# Mutating a minibinder against a DUF1667 protein

Our target was the DUF1667 domain-containing protein from Aminiphilus.

Target sequence: MSGARLVSRLEFLCVICPNGCDLVVAVEGTSPPKVLDVTGHRCPRGVDYAVSEVECPLRSIASSVRIQCGEMPLASVRTDRPIPLNSVFGVMEELRRCVAEAPVRIGDVLLEHAAGTVCRILVTRNVERLEKGGCQKG

Starting minibinder: SRRRRIKRRLIRIFRKNRKKSSKVIARKIRKVLKEKYGLKVEKLPPDVFVDFVEANKEGPEEVIEFNIDILLDVLQ

Modelled complex:
Amino acid sequence: MSGARLVSRLEFLCVICPNGCDLVVAVEGTSPPKVLDVTGHRCPRGVDYAVSEVECPLRSIASSVRIQCGEMPLASVRTDRPIPLNSVFGVMEELRRCVAEAPVRIGDVLLEHAAGTVCRILVTRNVERLEKGGCQKG
Amino acid sequence: SRRRRIKRRLIRIFRKNRKKSSKVIARKIRKVLKEKYGLKVEKLPPDVFVDFVEANKEGPEEVIEFNIDILLDVLQ
Repeated sequence: MSGARLVSRLEFLCVICPNGCDLVVAVEGTSPPKVLDVTGHRCPRGVDYAVSEVECPLRSIASSVRIQCGEMPLASVRTDRPIPLNSVFGVMEELRRCVAEAPVRIGDVLLEHAAGTVCRILVTRNVERLEKGGCQKG
Repeated sequence: SRRRRIKRRLIRIFRKNRKKSSKVIARKIRKVLKEKYGLKVEKLPPDVFVDFVEANKEGPEEVIEFNIDILLDVLQ
């Protein structure tokens, strides 16, 4: 169903080059939003930057995952790459359900395709195995 | 709801203290959770609270709220 369309203008600073151009972006308020025009740029990268930020904003996130048999019950994690803003809720919901078994090491991949994205979830804190939790040294 | 009140309090602490070190913010958060809300903060080493602050002090509120839920699930 074609809904009513709103065209708005966004202003933001281009961070691609030292000029710091003040960009003016005409945006069609569809879902997802669509860039109609970009002005104020002094190079083509400013246009690409504006389109990306409007049409598919990306974010890196950090969180925690439950650890079973660990010396502590949580380990910090992060996404290995920026993810679409509209995928953040799904990633966070999956992380809240996730339980990993100690030990975990910085850089371990706990999830390969978080919430159906290409994003991997990486451990950012070592958590050692609790010795009474079944770790054996013989 | 108690969880909603805790979330608003912690988000305010993040906003008021964004220029302070993560260790200072973590100490404030541990103190509030223990003293005001009676939560068993000793279940987690202090470094977990520092990591929690690093993850959240500049994040969007929705991510912060999820991370608070994960933290509270462990502390309750």

Every structure and binding outcome here was predicted by computation, and none came from an assay.

## 1. V63L and I70Y

We began in the binder's fourth helix, where V63 touched target I61 and M92, and I70 touched target S64 and R96. With V63L and I70Y applied, predicted binding was reduced, so the starting design remained the current lead.

Both new side chains kept those partners, but binder D69 lost its salt bridge to target R96, and binder V74 left target P73. Perhaps the added bulk displaced these neighbours.

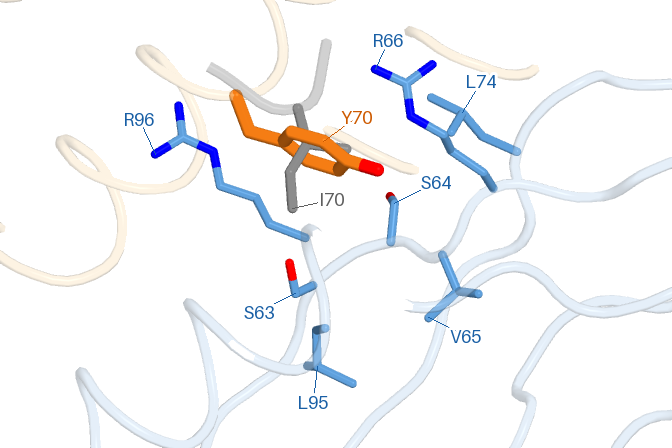
Binder I70Y, with the old side chain gray, the new one orange, and target residues including S64 and R96 blue. These views use one predicted model apiece and draw its polar contacts as dashes; the discussion ignores those that don't recur across predictions.

## 2. L44K and E62L

Binder loop residue L44 rested on target P73 and L74, while E62, in helix 4, had no lasting partner. Compared with the current lead, the binder carrying L44K and E62L showed a large loss of predicted affinity and was dropped.

L62 reached target F89 and M92, but K44 held nothing steadily, and binder P45 left target M72. Losing the loop's hydrophobic hold probably outweighed the new packing.

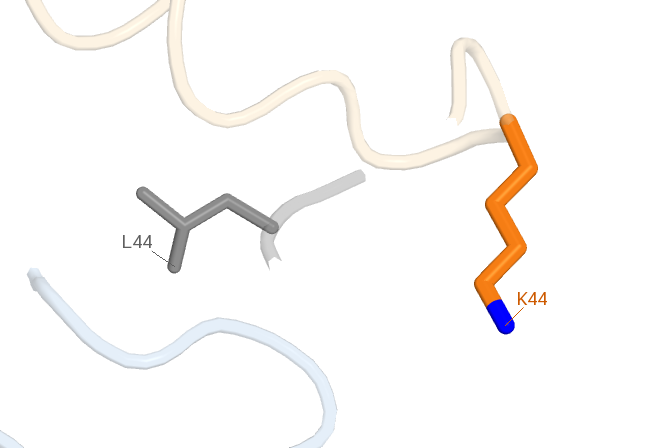
Binder L44K, with the old binder laid onto the new pose and no target residue close enough to draw.

## 3. V63S and N67E

Next came V63S and N67E. Binder V63 lay against target I61 and M92, and N67 hydrogen-bonded to target S63 and the backbone of A62. The result was a looser predicted binder, and the current lead stayed.

Serine lost target I61, while glutamate kept the bond to target S63 but not to A62. A carboxylate cannot donate hydrogen bonds as an amide does, which may have contributed.

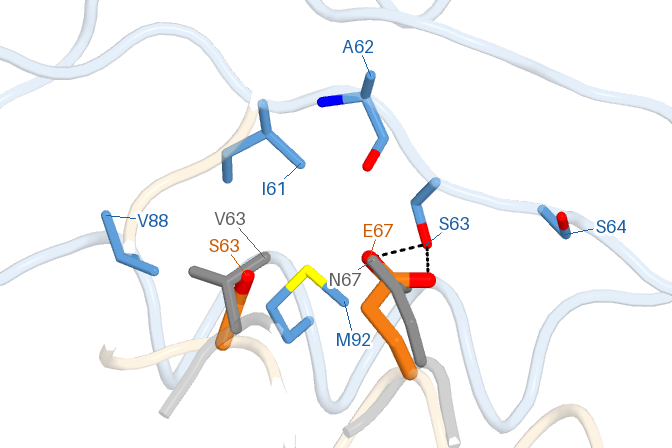
Binder N67E and V63S near target I61, A62, S63 and M92.

## 4. D51E and G59N

In binder helix 3, D51 touched target S76 and formed a salt bridge with R125. Binder loop residue G59 had no regular partner. In the modelled complex, D51E with G59N enhanced affinity, and this variant became the current lead.

E51 kept the bridge and also lay against R125, while N59 hydrogen-bonded to the backbone of target A62, although binder A55 eased away from that residue. Either mutation could have supplied the gain.

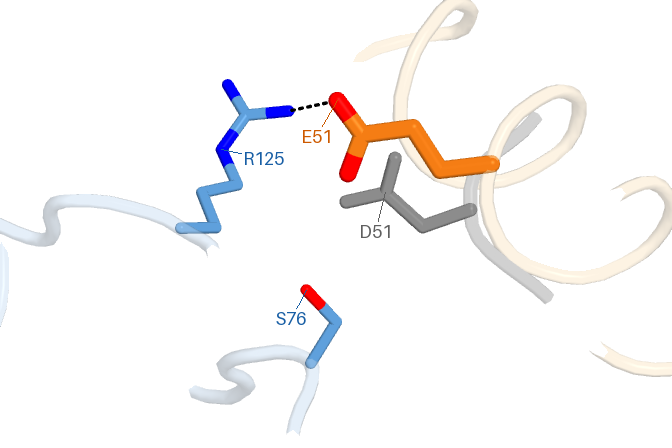
Binder D51E beside target S76 and R125.

## 5. N67K and L71Q

Back in helix 4, binder N67 bonded to target A62 and S63, and L71 only grazed target L74. When the binder carried N67K and L71Q, its computed affinity fell sharply, and neither was kept.

K67 retained the A62 backbone bond but lost the one to target S63. Binder N59 also lost its bond, and binder V63 left target M92. The long lysine may have disturbed this closely fitted patch.

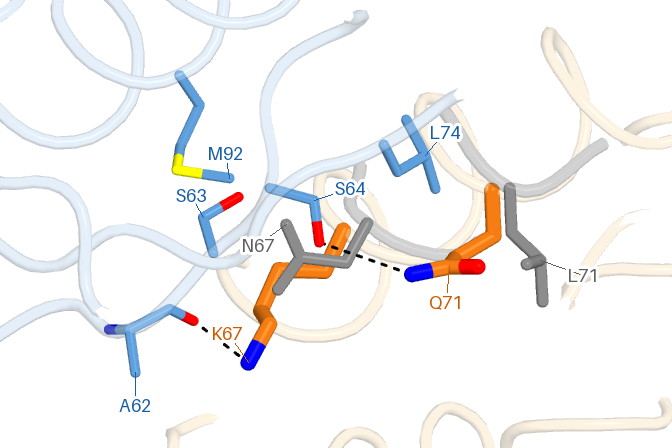
Binder N67K and L71Q near target A62, S63, L74 and M92.

## 6. F52K and N59H

Binder F52, in helix 3, brushed target S64, while N59 held the backbone of target A62. F52K and N59H yielded a binder predicted to grip far less firmly than the current lead, which stood.

Neither new residue made steady contact, the pose shifted, and binder V48 left target M72. The missing backbone bond was one plausible cause, and a charge in place of an aromatic ring was another.

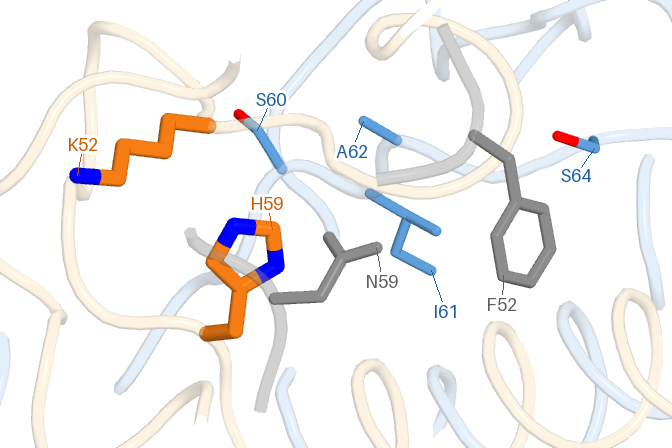
Binder N59H and F52K with target S60, I61, A62 and S64.

## 7. L44W and D69W

Binder L44 sat on target P73 and L74, and D69, in helix 4, paired with target R96. With L44W and D69W applied, predicted binding was greatly reduced, and both were discarded.

W44 touched only P73. W69 still lay against R96 but could form no salt bridge, and binder I70 lost target S64. The large rings apparently could not replace a good fit and a complementary charge.

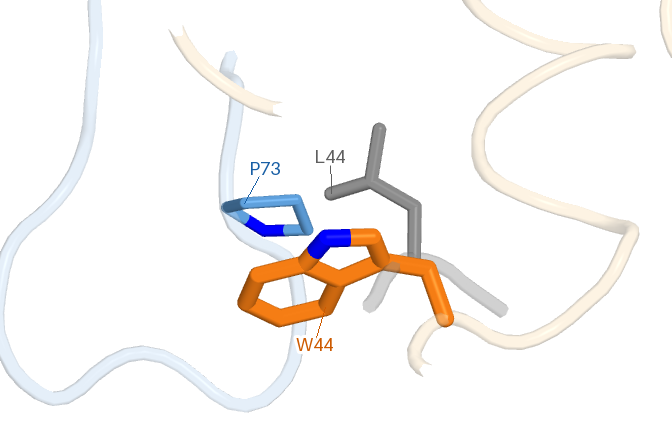
Binder L44W near target P73, with the old binder laid onto the new pose.

## 8. P45G and E51R

Binder P45 touched target M72 from its loop, and E51 bridged to target R125. Against the current lead, the binder carrying P45G and E51R showed a large loss of computed affinity and went no further.

It could not be placed reliably on the target, so we had no contacts to explain this. Chemically, glycine might have loosened the loop, and arginine might have repelled R125.

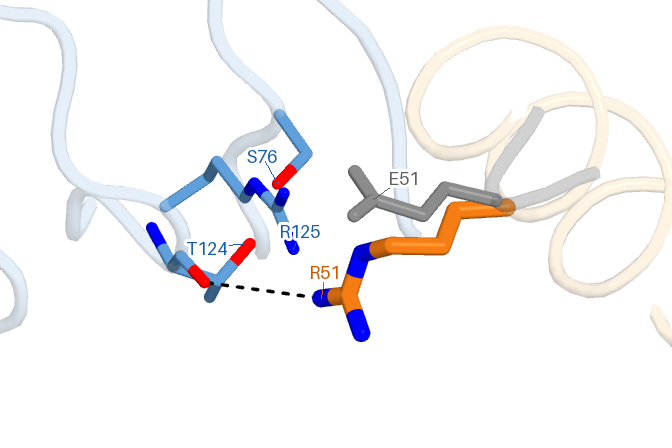
Binder E51R with target S76, T124 and R125.

## 9. E51R and V74A

This step paired E51R with V74A. Binder E51 had its bridge to target R125, and V74, in helix 4, touched target R66 and P73. The result was predicted to bind much more loosely, leaving the current lead in place.

R51 lay against target M72 and R125, bringing like charges together, and binder D47 lost its own bridge to R125. A74 touched target L74 instead of the earlier partners. Repulsion seemed a likely cause, though the shorter alanine may have shared the blame.

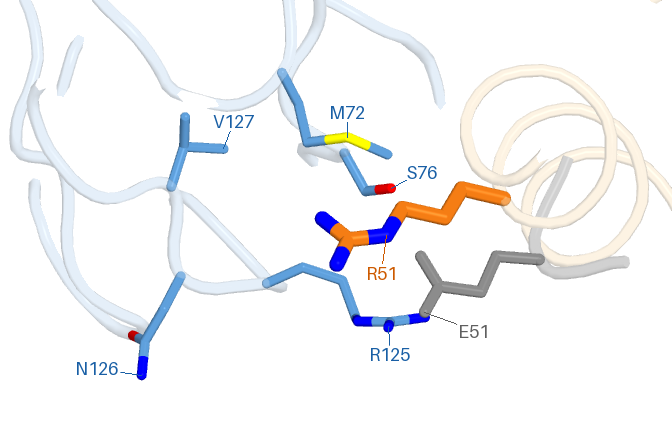
Binder E51R near target M72, S76 and R125.

## 10. D47E and I70L

Binder D47, in helix 3, bridged to target R125, and I70 touched target S64 and R96. In the modelled complex, D47E with I70L was roughly neutral for affinity, and the current lead was retained.

Leucine kept both partners, as might be expected of a similarly sized hydrophobic residue. E47 scarcely reached R125, and packing against that arginine passed from binder E51 to V48. Since E51 kept its salt bridge, the second bridge may have been dispensable.

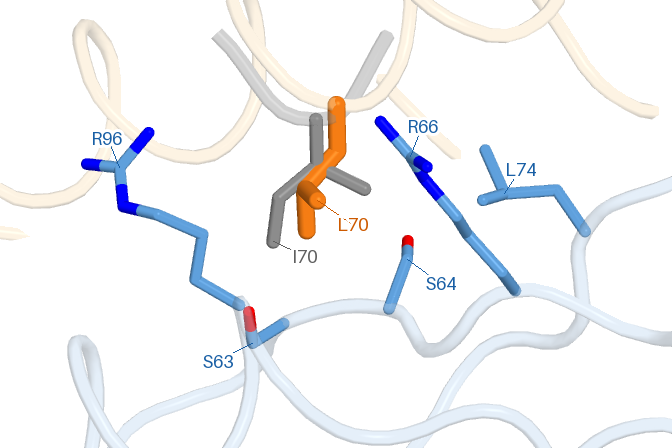
Binder I70L near target S64, L74 and R96.

## 11. E51K and N67S

Binder E51 paired with target R125, while N67 bonded to target A62 and S63. Once the binder carried E51K and N67S, its predicted affinity fell steeply, and the pair was set aside.

No trustworthy pose emerged, so any reason was conjecture. Lysine reversed the charge that had complemented R125, and serine may have been too short for asparagine's bonds.

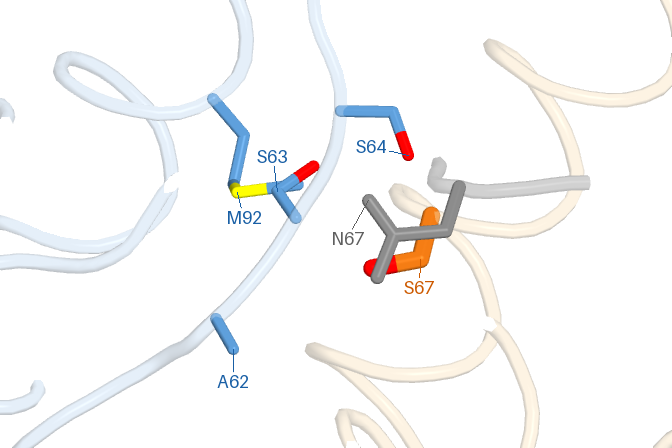
Binder N67S with target A62, S63, S64 and M92.

## 12. V48P and E51K

Within binder helix 3, V48 touched target M72 and E51 engaged target R125. V48P and E51K yielded a binder expected to hold the target far less firmly, so the current lead stayed.

P48 still touched M72, but binder P45 no longer did, and K51 found no stable partner. Every variant with a positive residue at 51 had now fared badly, although here proline could also have distorted the helix.

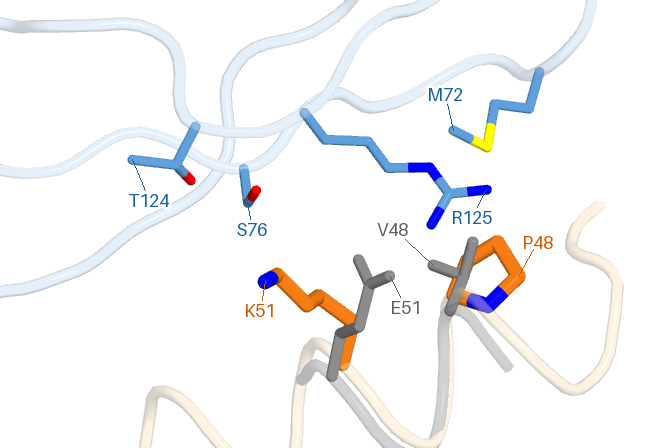
Binder V48P and E51K with target M72, S76, T124 and R125.

## 13. F52L and A55K

In the same helix, binder F52 and A55 only skimmed target S64 and A62, respectively. With F52L and A55K applied, predicted binding was about maintained, and neither was carried forward.

L52 had no steady contact, but K55 lay along target A62, S63 and S76, hydrogen-bonding to S64, S76 and the S63 backbone. Binder E51 also bonded to S76. Why no gain? The contacts did not tell us, though stripping water from lysine may have cost what its bonds repaid.

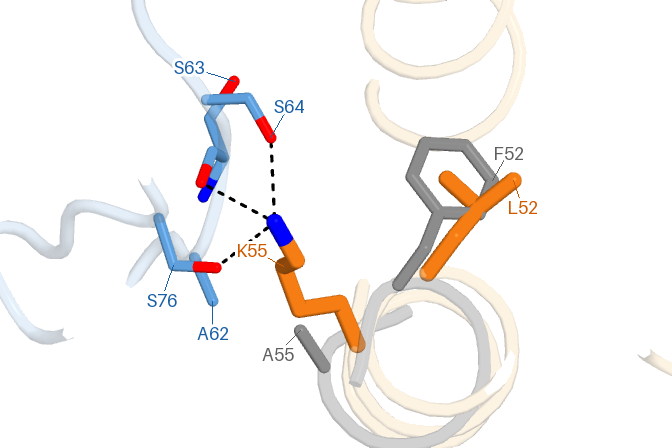
Binder A55K and F52L near target A62, S63, S64 and S76.

## 14. R9E and F66M

Binder R9, in helix 1, had no lasting target contact, while F66, in helix 4, lay on the target helix at F89, M92 and E93. Compared with the current lead, the binder carrying R9E and F66M showed a gain in predicted affinity and took its place.

M66 kept the same partners and E9 acquired none, so the contacts left the gain unexplained. Flexible methionine may have fitted better, or the charge reversal may have helped indirectly.

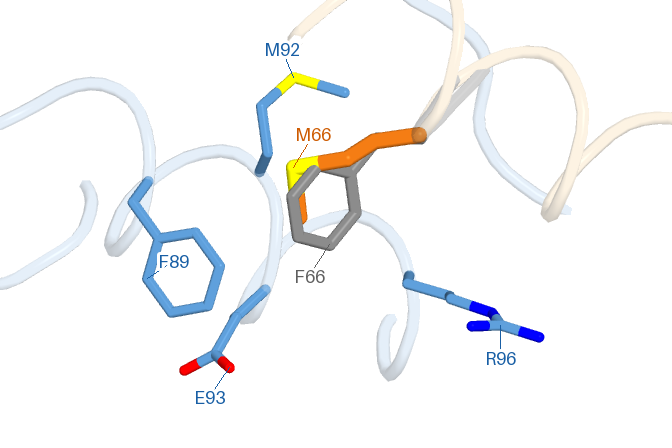
Binder F66M beside target F89, M92, E93 and R96.

## 15. D47E and V63M

Here the mutations were D47E and V63M. Binder D47 bridged to target R125, and V63 touched target I61 and M92. The result was a far looser predicted binder, which was not kept.

E47 again hardly reached R125. M63 touched only I61, and binder N59 lost its bond to target A62. Because D47E had been tolerated in step 10, albeit in different company, suspicion fell on the longer side chain at 63.

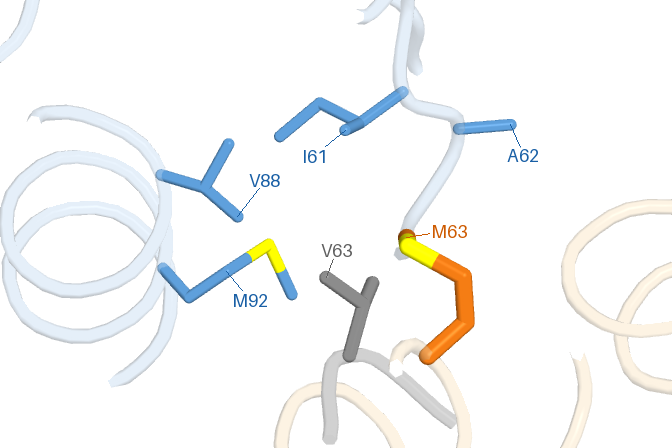
Binder V63M near target I61, A62, V88 and M92.

## 16. A55I and V63M

Binder A55 grazed target A62, while V63 sat on target I61 and M92. When the binder carried A55I and V63M, its computed affinity dropped sharply, and the current lead held.

I55 settled against A62, but M63 had no steady contact. Binder N59 again lost its backbone bond, and binder M66 traded target F89 for V88. This strengthened the inference that methionine fitted poorly at 63, though it was never tried alone.

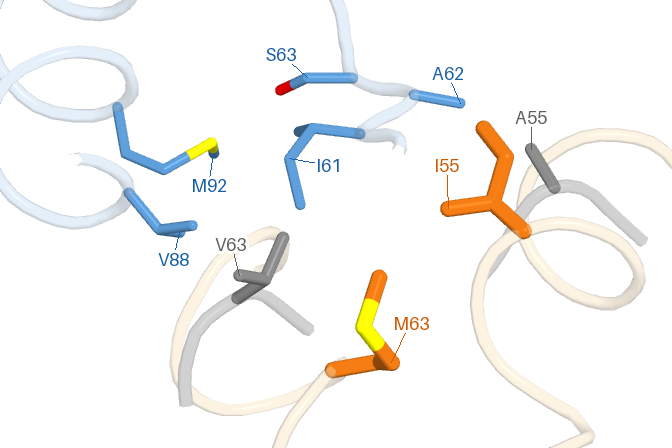
Binder V63M and A55I with target I61, A62, V88 and M92.

## 17. K43G and E51D

Binder loop residue K43 lightly touched target M72 and P73, and E51 both lay against and bridged to target R125. K43G and E51D yielded a binder predicted to grip about as firmly as the current lead, which was retained.

G43 made no regular contact. D51 kept the bridge, while binder D47 took over the packing against R125. Negative charge at 51 thus seemed to matter more than length, hinting that N59 had contributed in step 4.

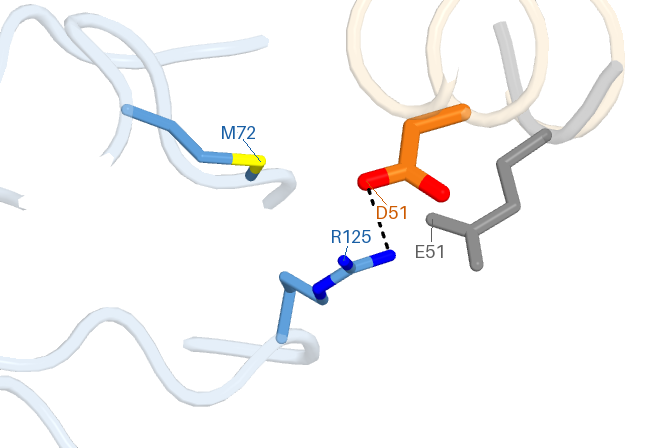
Binder E51D near target M72 and R125.

## 18. L44F and N59R

Binder L44 now touched target M72, P73 and L74, and N59 bonded to the backbone of target A62. In the modelled complex, L44F with N59R strongly reduced affinity, and both were dropped.

F44 lost M72, R59 merely brushed target S60, and binder V63 came away from target I61 and M92. Larger residues in these loops may have kept the binder from seating closely.

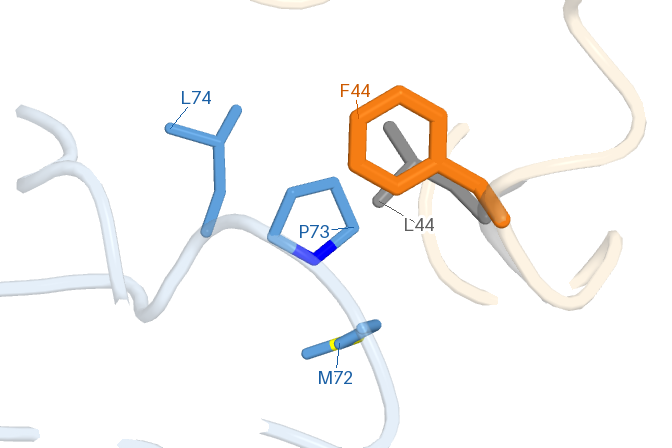
Binder L44F beside target M72, P73 and L74.

## 19. N67D and I70R

Binder N67 bonded to target A62 and S63, and I70 rested on target S64 and R96. With N67D and I70R applied, predicted binding was greatly reduced, and the current lead stood.

R70 made extensive contacts, including hydrogen bonds to target S63 and the backbones of S64 and M92. Yet neither D67 nor binder N59 bonded to A62. Those losses, or the cost of enclosing a positive charge near R96, probably outweighed the additions.

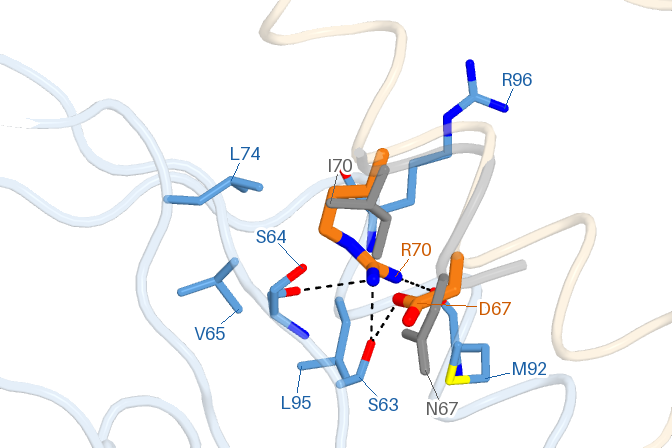
Binder I70R and N67D near target S63, S64, M92 and R96.

## What this target wanted from a binder

The best predicted design came from step 14 and carried R9E, D51E, G59N and F66M. Its interface was modelled with confidence.

Final sequence: SRRRRIKRELIRIFRKNRKKSSKVIARKIRKVLKEKYGLKVEKLPPDVFVEFVEANKENPEEVIEMNIDILLDVLQ

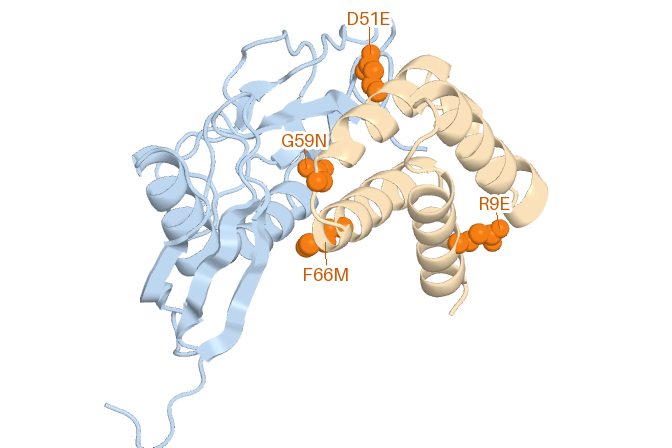
The whole final complex, with the target pale blue, the binder pale orange and side chains that differ from the start as orange spheres.

So what did the predictions favor? First, they favored moderately sized hydrophobic side chains. Binder L44, P45, V48 and V74 covered the target stretch from M72 to L74. Binder V63 met target I61 and M92, M66 lay on the target helix around F89, and either isoleucine or leucine served at binder position 70.

Second, they favored asparagines at binder positions 59 and 67, whose short amides bonded to the target strand's backbone at A62. Third, they favored acids opposite the target's arginines: glutamate or aspartate at binder position 51, supported by D47, for R125, and binder D69 and D73 for R96.

Since mutations came in pairs, the warnings remained inferences. The predictions disfavored variants with a positive charge at binder position 51, lysine or aromatic rings at 44, tyrosine or arginine at 70, or the replacements tried for N59, V63 and N67. Added contacts did not rescue designs that gave up the hydrophobic hold or the backbone bonds.